The binder covers a helical surface of a four-helix bundle protein from Spirosomataceae, where phenylalanine, methionine and isoleucine side chains lie among charged and polar ones.

Target sequence: MNDSTPSKTQDEFAEMLFQRIKSFGLRCIPVCDNLFQKSLSAKNIAGQLVRSSASSVANYRAARRSRSSKEFFAKLSIVIEELDESLFWLEYSIDANFHQESKLKNLIDEGSEILKILSKSRKTVGDALQRKNNLPD

The starting design is a 90-residue minibinder: MSEEDLRRLLSAMEKHAAKIEALGARAPKQHSESLANYANILHQETGDEELGRALKRFFVAYKGPDAEARIKRGKELVAAGRRALRRHLQ

Predicted structure:
Amino acid sequence: MNDSTPSKTQDEFAEMLFQRIKSFGLRCIPVCDNLFQKSLSAKNIAGQLVRSSASSVANYRAARRSRSSKEFFAKLSIVIEELDESLFWLEYSIDANFHQESKLKNLIDEGSEILKILSKSRKTVGDALQRKNNLPD
Amino acid sequence: MSEEDLRRLLSAMEKHAAKIEALGARAPKQHSESLANYANILHQETGDEELGRALKRFFVAYKGPDAEARIKRGKELVAAGRRALRRHLQ
């Protein structure tokens, strides 16, 4: 019989996504360093961005170690919130004229794509949890 | 997921596979990564065995150096996704 969903394969997908989130977080660091050189408000944005982007990486790592689907759903929700906050600070730094849109566009597009993937993954987990709660047996 | 959500997953797969084909060896790896991730989500939603096998073969091509293999397996993955969704919605 065909082996359609081995657990090692799902670990490889999770590792691929983790490295992608980590790369996004690391790419935020030079943005934060540049902001830190500007004004008091830019330094505050830098602090928020480095915290939220690093938190999204750390929480995805923690989500992979979840012992239940409920725990995974909750931790994934945190990742999504922190990543969305990171995108807000990147966009806010553009709106505040601390960075040019053209310089951050690819980073923002990448973060947005990761957010879409995570949101759909969380929905799949949530749907599965709802099915267990609503079993007619 | 709703039928609309599932169709949006397939549409996202199609868009990334098209970028892989159009850009070939120069395609940013993110297109292959997104294609694989959306396909994995569709596979989890449908449980479709053909889609699962196509996804496994694409992931091997993604890890390898051969852009033509990624193009070929990407197109096969999209086709398997279309069939999986059609079967799922019946």
């Amino acid at each position: 019989m065909n082996d359609s969903t081995p657990s090692k394969t799902q670990d490889e997908f999770a590792e691929m996504l983790f490295q992608r989130i980590k790369s996004f977080g690391l790419r935020c660091i030079p943005v934060c360093d540049n902001l830190f050189q500007k004004s008091l408000s830019a330094k505050n944005i830098a602090g928020q961005l480095v915290r939220s982007s690093a938190s999204s990486v750390a929480n995805y790592r923690a989500a992979r170690r979840s012992r239940s689907s409920k725990e995974f759903f909750a931790k994934l929700s945190i990742v999504i919130e922190e990543l969305d906050e990171s995108l807000f600070w990147l966009e806010y730094s553009i709106d505040a004229n601390f960075h040019q849109e053209s310089k951050l566009k690819n980073l923002i597009d990448e973060g947005s794509e990761i957010l879409k993937i995570l949101s759909k993954s969380r929905k799949t987990v949530g749907d599965a949890l709802q099915r267990k709660n609503n079993l007619p047996d | 997921m709703s039928e609309e959500d599932l169709r949006r997953l397939l549409s996202a797969m199609e868009k990334h596979a098209a970028k892989i084909e159009a850009l070939g060896a120069r395609a940013p790896k993110q297109h292959s990564e997104s294609l694989a991730n959306y396909a994995n989500i569709l596979h989890q939603e449908t449980g479709d065995e053909e889609l699962g096998r196509a996804l496994k073969r694409f992931f091997v091509a993604y890890k390898g150096p051969d852009a033509e293999a990624r193009i070929k397996r990407g197109k096969e993955l999209v086709a398997a996704g279309r069939r999986a969704l059609r079967r799922h919605l019946q």

All structures and changes in binding here come from computation, not measurement. Each round mutates the incumbent, the best design so far, and is judged against it.

## Round 1: L9F

Binder Leu9, in helix 1, rests against target Lys120. Does L9F leave the target more firmly bound?

Prediction: No, far less firmly. Phe9 still meets that lysine, but contacts elsewhere rearrange, and binder Lys63 loses its salt bridge to target Glu12. The larger ring may shift how the binder sits.

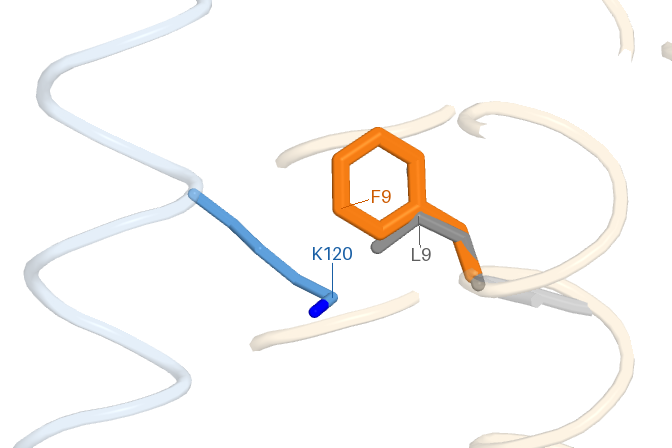
L9F beside target Lys120, with the old side chain gray, the new one orange and target residues blue. Each close-up shows one of several predicted models, with close polar atoms joined by dashes; the text goes by what most predictions agree on, which may be fewer bonds.

## Round 2: E45Y

Binder Glu45, in helix 2, hydrogen-bonds to target Thr124 near the like-charged Asp127. Would skipping E45Y mean missing a better binder?

Prediction: No, it binds about the same. Tyr45 lies against both residues, perhaps trading the hydrogen bond for less repulsion. Glu45 stays.

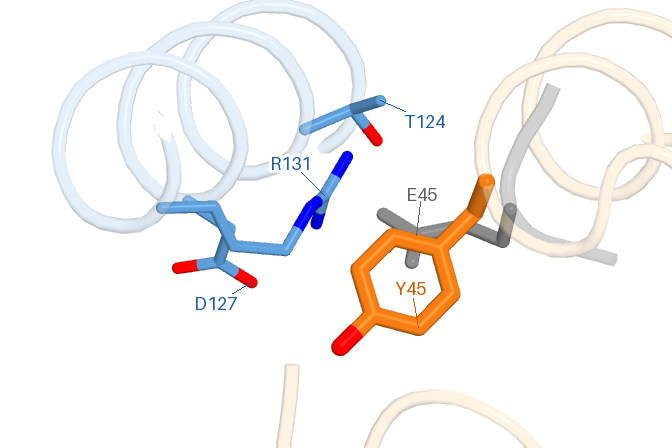
E45Y with target Thr124, Asp127 and Arg131.

## Round 3: E33M

Binder Glu33, in helix 2, touches target Met16 and forms a salt bridge with Arg20. Does E33M improve complementarity?

Prediction: No, binding worsens greatly. The variant cannot be placed reliably on the target, plausibly because neutral methionine cannot replace the charge pair.

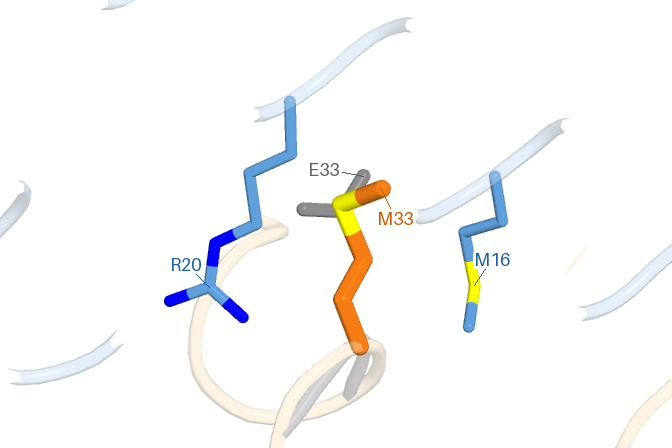
E33M laid onto the incumbent's pose, with target Met16 and Arg20.

## Round 4: A12S

Binder Ala12, in helix 1, has no consistent contact with the target. Would ordering A12S give me a better binder?

Prediction: Yes, a better binder, and A12S is carried forward. Ser12 makes no lasting contact either, so the contacts do not explain the gain.

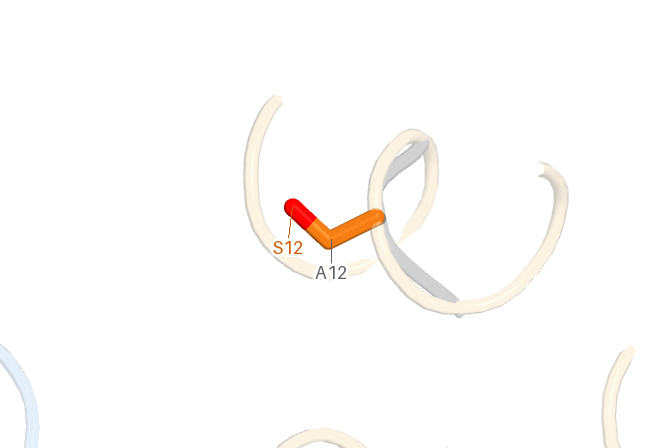
A12S, with no target residue close enough to draw.

## Round 5: M1Q+Y38N

Binder Met1, in a loop, touches target Lys120 and Lys123, and its backbone hydrogen-bonds to Asp127. Binder Tyr38, in helix 2, hydrogen-bonds to target Glu113 and covers Ile117. Gain, loss or no change from M1Q+Y38N?

Prediction: A large loss. Gln1 holds no steady contact, while Asn38 hydrogen-bonds to target Lys120 instead. Lost packing at either position could be responsible.

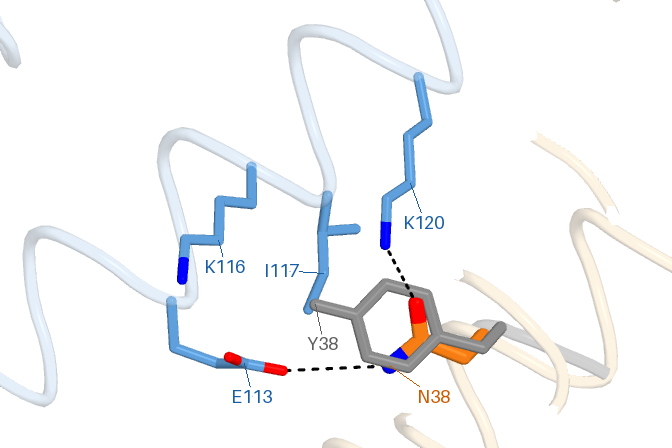
Y38N with target Glu113, Lys116, Ile117 and Lys120.

## Round 6: N40W+I41N

In binder helix 2, Asn40 hydrogen-bonds to target Gln10 and touches Phe13, while Ile41 leans on target Lys120. Does N40W+I41N hold the target more firmly than the incumbent does?

Prediction: No, less firmly. Trp40 spreads over target Thr9, Gln10 and Phe13, and Asn41 hydrogen-bonds to target Ser121. These contacts apparently cannot offset losing the isoleucine's packing and the bonds from binder Asn40 and Gln44 to target Gln10.

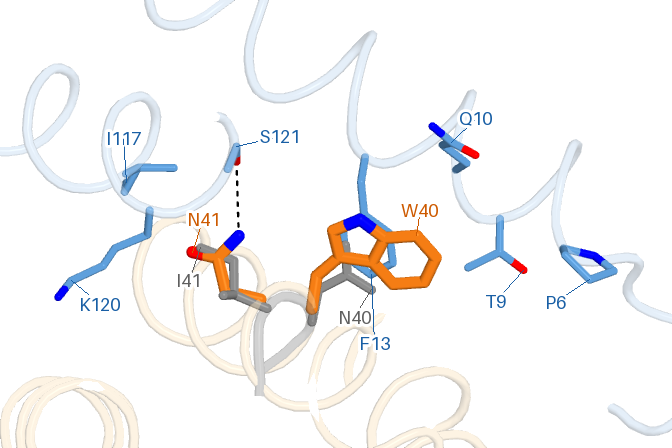
N40W+I41N with nearby target residues, including Gln10, Phe13, Lys120 and Ser121.

## Round 7: N40S

N40S alone shortens the binder side chain that meets target Gln10 and Phe13. If I drop it from the panel, do I miss a better binder?

Prediction: No, binding declines. Ser40 still touches target Phe13, but neighboring packing shifts, and target Gln10 again loses its hydrogen bonds to the binder. Asparagine's reach and amide group seem to support that network.

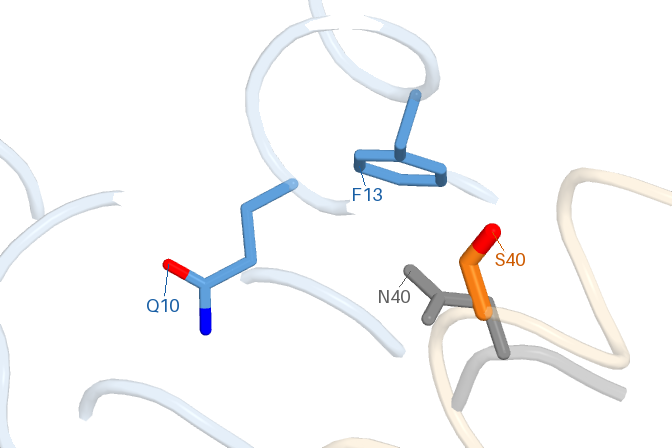
N40S with target Gln10 and Phe13.

## Round 8: I41T

Binder Ile41 sits against target Lys120. Does I41T improve the fit?

Prediction: No, binding worsens sharply. Thr41 only grazes target Lys120, Ser121 and Thr124. Lysine's long hydrocarbon stem probably prefers a larger nonpolar partner, which would also fit round 6.

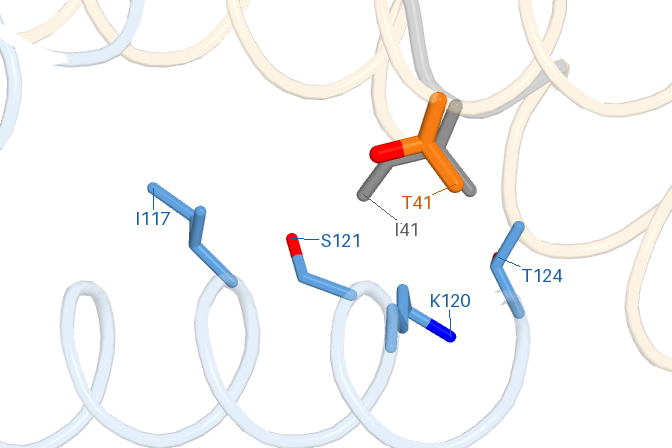
I41T with target Ile117, Lys120, Ser121 and Thr124.

## Round 9: F59Y+K63H

In binder helix 3, Phe59 contacts target Glu12, Phe13 and Met16, while Lys63 just brushes that glutamate in the incumbent. Would ordering F59Y+K63H give me a better binder?

Prediction: No, a far worse one, with no dependable bound arrangement. Burying a hydroxyl or removing a positive charge near the glutamate might be costly, but the effects cannot be separated.

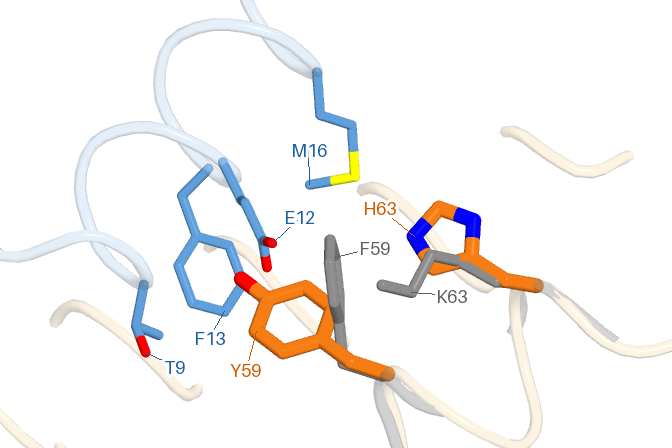
F59Y+K63H laid onto the incumbent's pose, with target Thr9, Glu12, Phe13 and Met16.

## Round 10: N37Q

Binder Asn37, in helix 2, touches target Ile117. Gain, loss or no change from N37Q?

Prediction: Gain, and N37Q joins A12S in the incumbent. Gln37 keeps that contact, reaches target Met16 and Leu17, and hydrogen-bonds to Arg20. The extra methylene likely lets it span neighboring target helices.

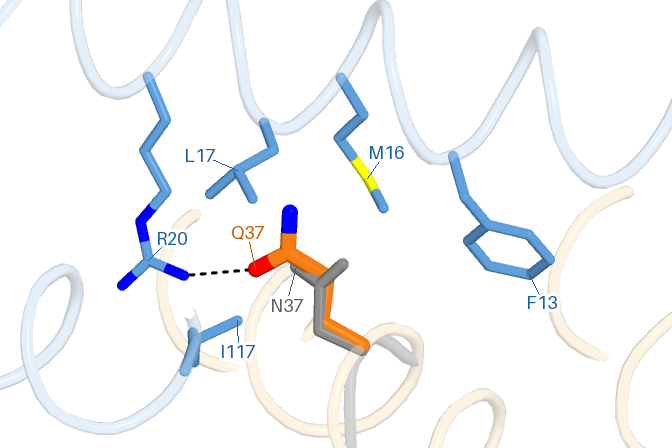
N37Q with target Phe13, Met16, Leu17, Arg20 and Ile117.

## Round 11: Y38D+F59H

Binder Tyr38 meets target Glu113, Ile117 and Lys120, and binder Phe59 meets target Glu12, Phe13 and Met16. Is the target held more firmly with Y38D+F59H?

Prediction: No, far less firmly, and the binder's placement becomes uncertain. Both mutations give up nonpolar surface, and Asp38 may also repel target Glu113.

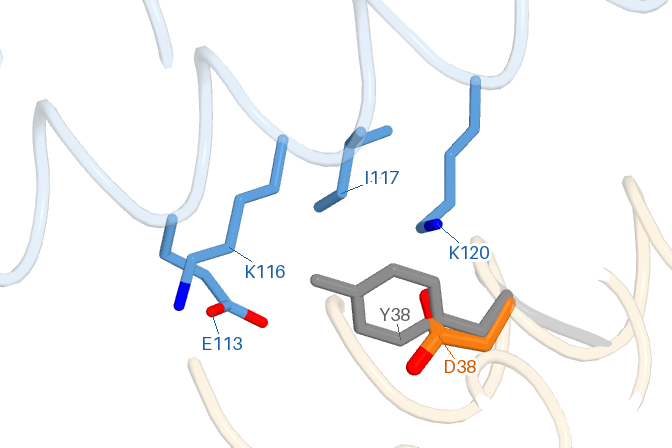
Y38D laid onto the incumbent's pose, with target Glu113, Lys116, Ile117 and Lys120.

## Round 12: Q30W

Binder Gln30, in helix 2, lies against target Arg20. Would leaving out Q30W cost me a better binder?

Prediction: No, binding declines steeply. Trp30 only skims target Arg20 and Glu110, suggesting that the rigid ring cannot settle where flexible glutamine does.

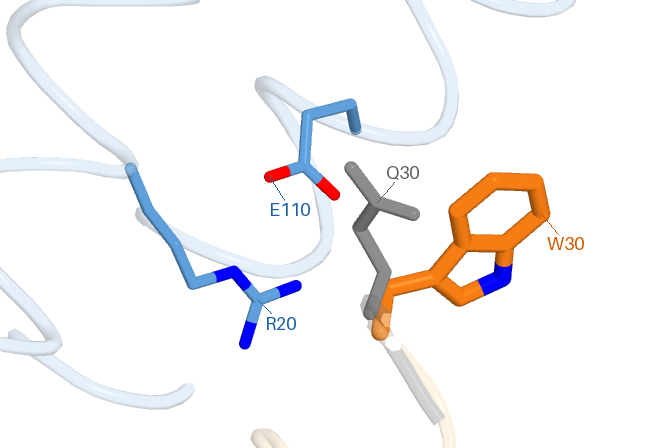
Q30W with target Arg20 and Glu110.

## Round 13: S34H+Q37Y

Binder Ser34, in helix 2, hydrogen-bonds to target Arg20 and Glu113. Binder Gln37 bonds to the same arginine and touches target Met16, Leu17 and Ile117. Does S34H+Q37Y improve complementarity?

Prediction: No, binding worsens greatly, and no convincing complex emerges. Either ring could crowd this closely fitted region.

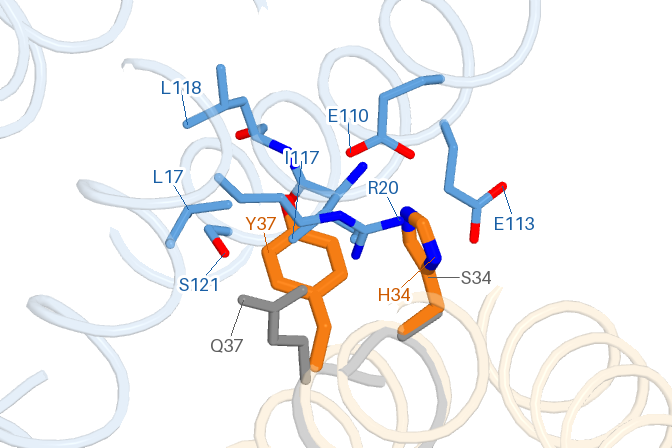
S34H+Q37Y laid onto the incumbent's pose, with target residues including Leu17, Arg20, Glu113 and Ile117.

## Round 14: D5E

Binder Asp5, in helix 1, makes glancing contact with target Lys120 and Lys123. Would ordering D5E give me a better binder?

Prediction: No, an equivalent one, so Asp5 stays. Glu5 scarcely reaches target Lys123, and keeping the same charge at the interface's edge probably changes little.

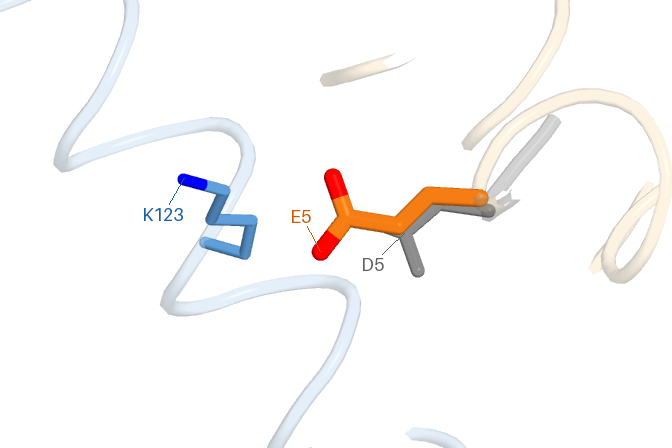
D5E with target Lys123.

## Round 15: E33F

Binder Glu33 still touches target Met16 and pairs with Arg20. Gain, loss or no change from E33F?

Prediction: A large loss, with no trustworthy placement. Both flexible and aromatic nonpolar replacements fare badly here, which points to the salt bridge as the important feature.

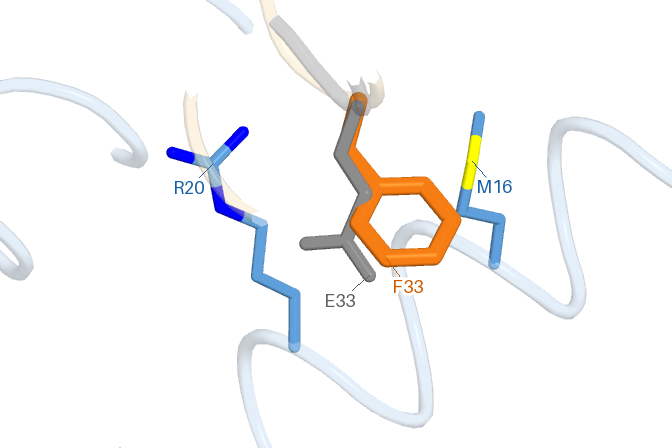
E33F laid onto the incumbent's pose, with target Met16 and Arg20.

## Round 16: R8D+F59M

Binder Arg8, in helix 1, hardly reaches target Lys120, while binder Phe59 rests on target Glu12, Phe13 and Met16. Does R8D+F59M leave the target more firmly bound?

Prediction: Yes, more firmly, and both mutations are kept. Asp8 forms salt bridges with target Lys116 and Lys120, and Met59 retains contact with target Phe13 and Met16. Target Lys116 also gains a hydrogen bond from binder Ser12 and packing from binder Tyr38. The charge reversal plausibly turns repulsion into attraction while methionine preserves nonpolar contact, but neither mutation is tested alone.

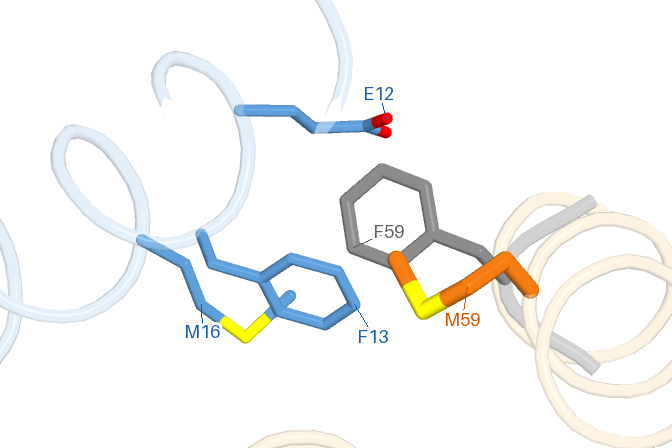
F59M with target Glu12, Phe13 and Met16.

## What does this target want from a binder?

The best design carries R8D+A12S+N37Q+F59M and is predicted to bind far better than the start, with a confidently modelled interface.

Final sequence: MSEEDLRDLLSSMEKHAAKIEALGARAPKQHSESLAQYANILHQETGDEELGRALKRFMVAYKGPDAEARIKRGKELVAAGRRALRRHLQ

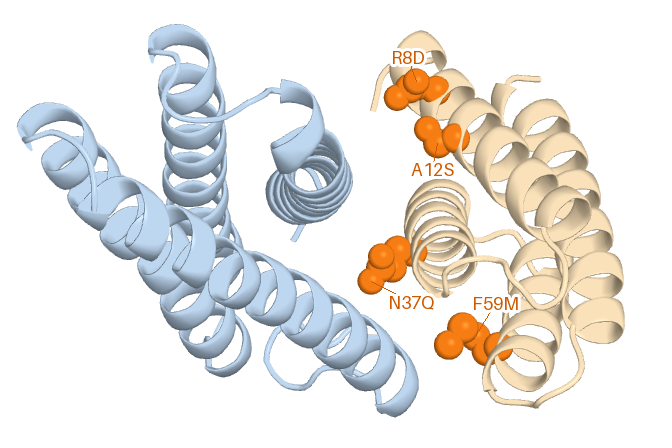
The final complex, with the target pale blue, the binder pale orange and the side chains changed by R8D+A12S+N37Q+F59M as orange spheres.

The predictions favor a binder whose helix 2 carries the middle of the interface. Around target Arg20, that means an acid at binder position 33, glutamines at 30 and 37, and probably a small hydrogen-bonding residue at 34. Farther along, binder Asn40 suits target Gln10, and nonpolar Ile41 suits the stem of target Lys120. Binder Tyr38 links target Glu113 and Ile117, though it is only changed alongside other residues.

On the flanks, the favored design keeps Leu9, has serine at 12, offers an acid at 8 to the target's lysines, and places a nonpolar side chain at 59 against target Phe13 and Met16. The evidence for positions 8 and 59 also comes from paired mutations.

The predictions argue against removing the acid that faces target Arg20, replacing packing residues with smaller polar ones, and adding bulky rings where slimmer side chains already fit.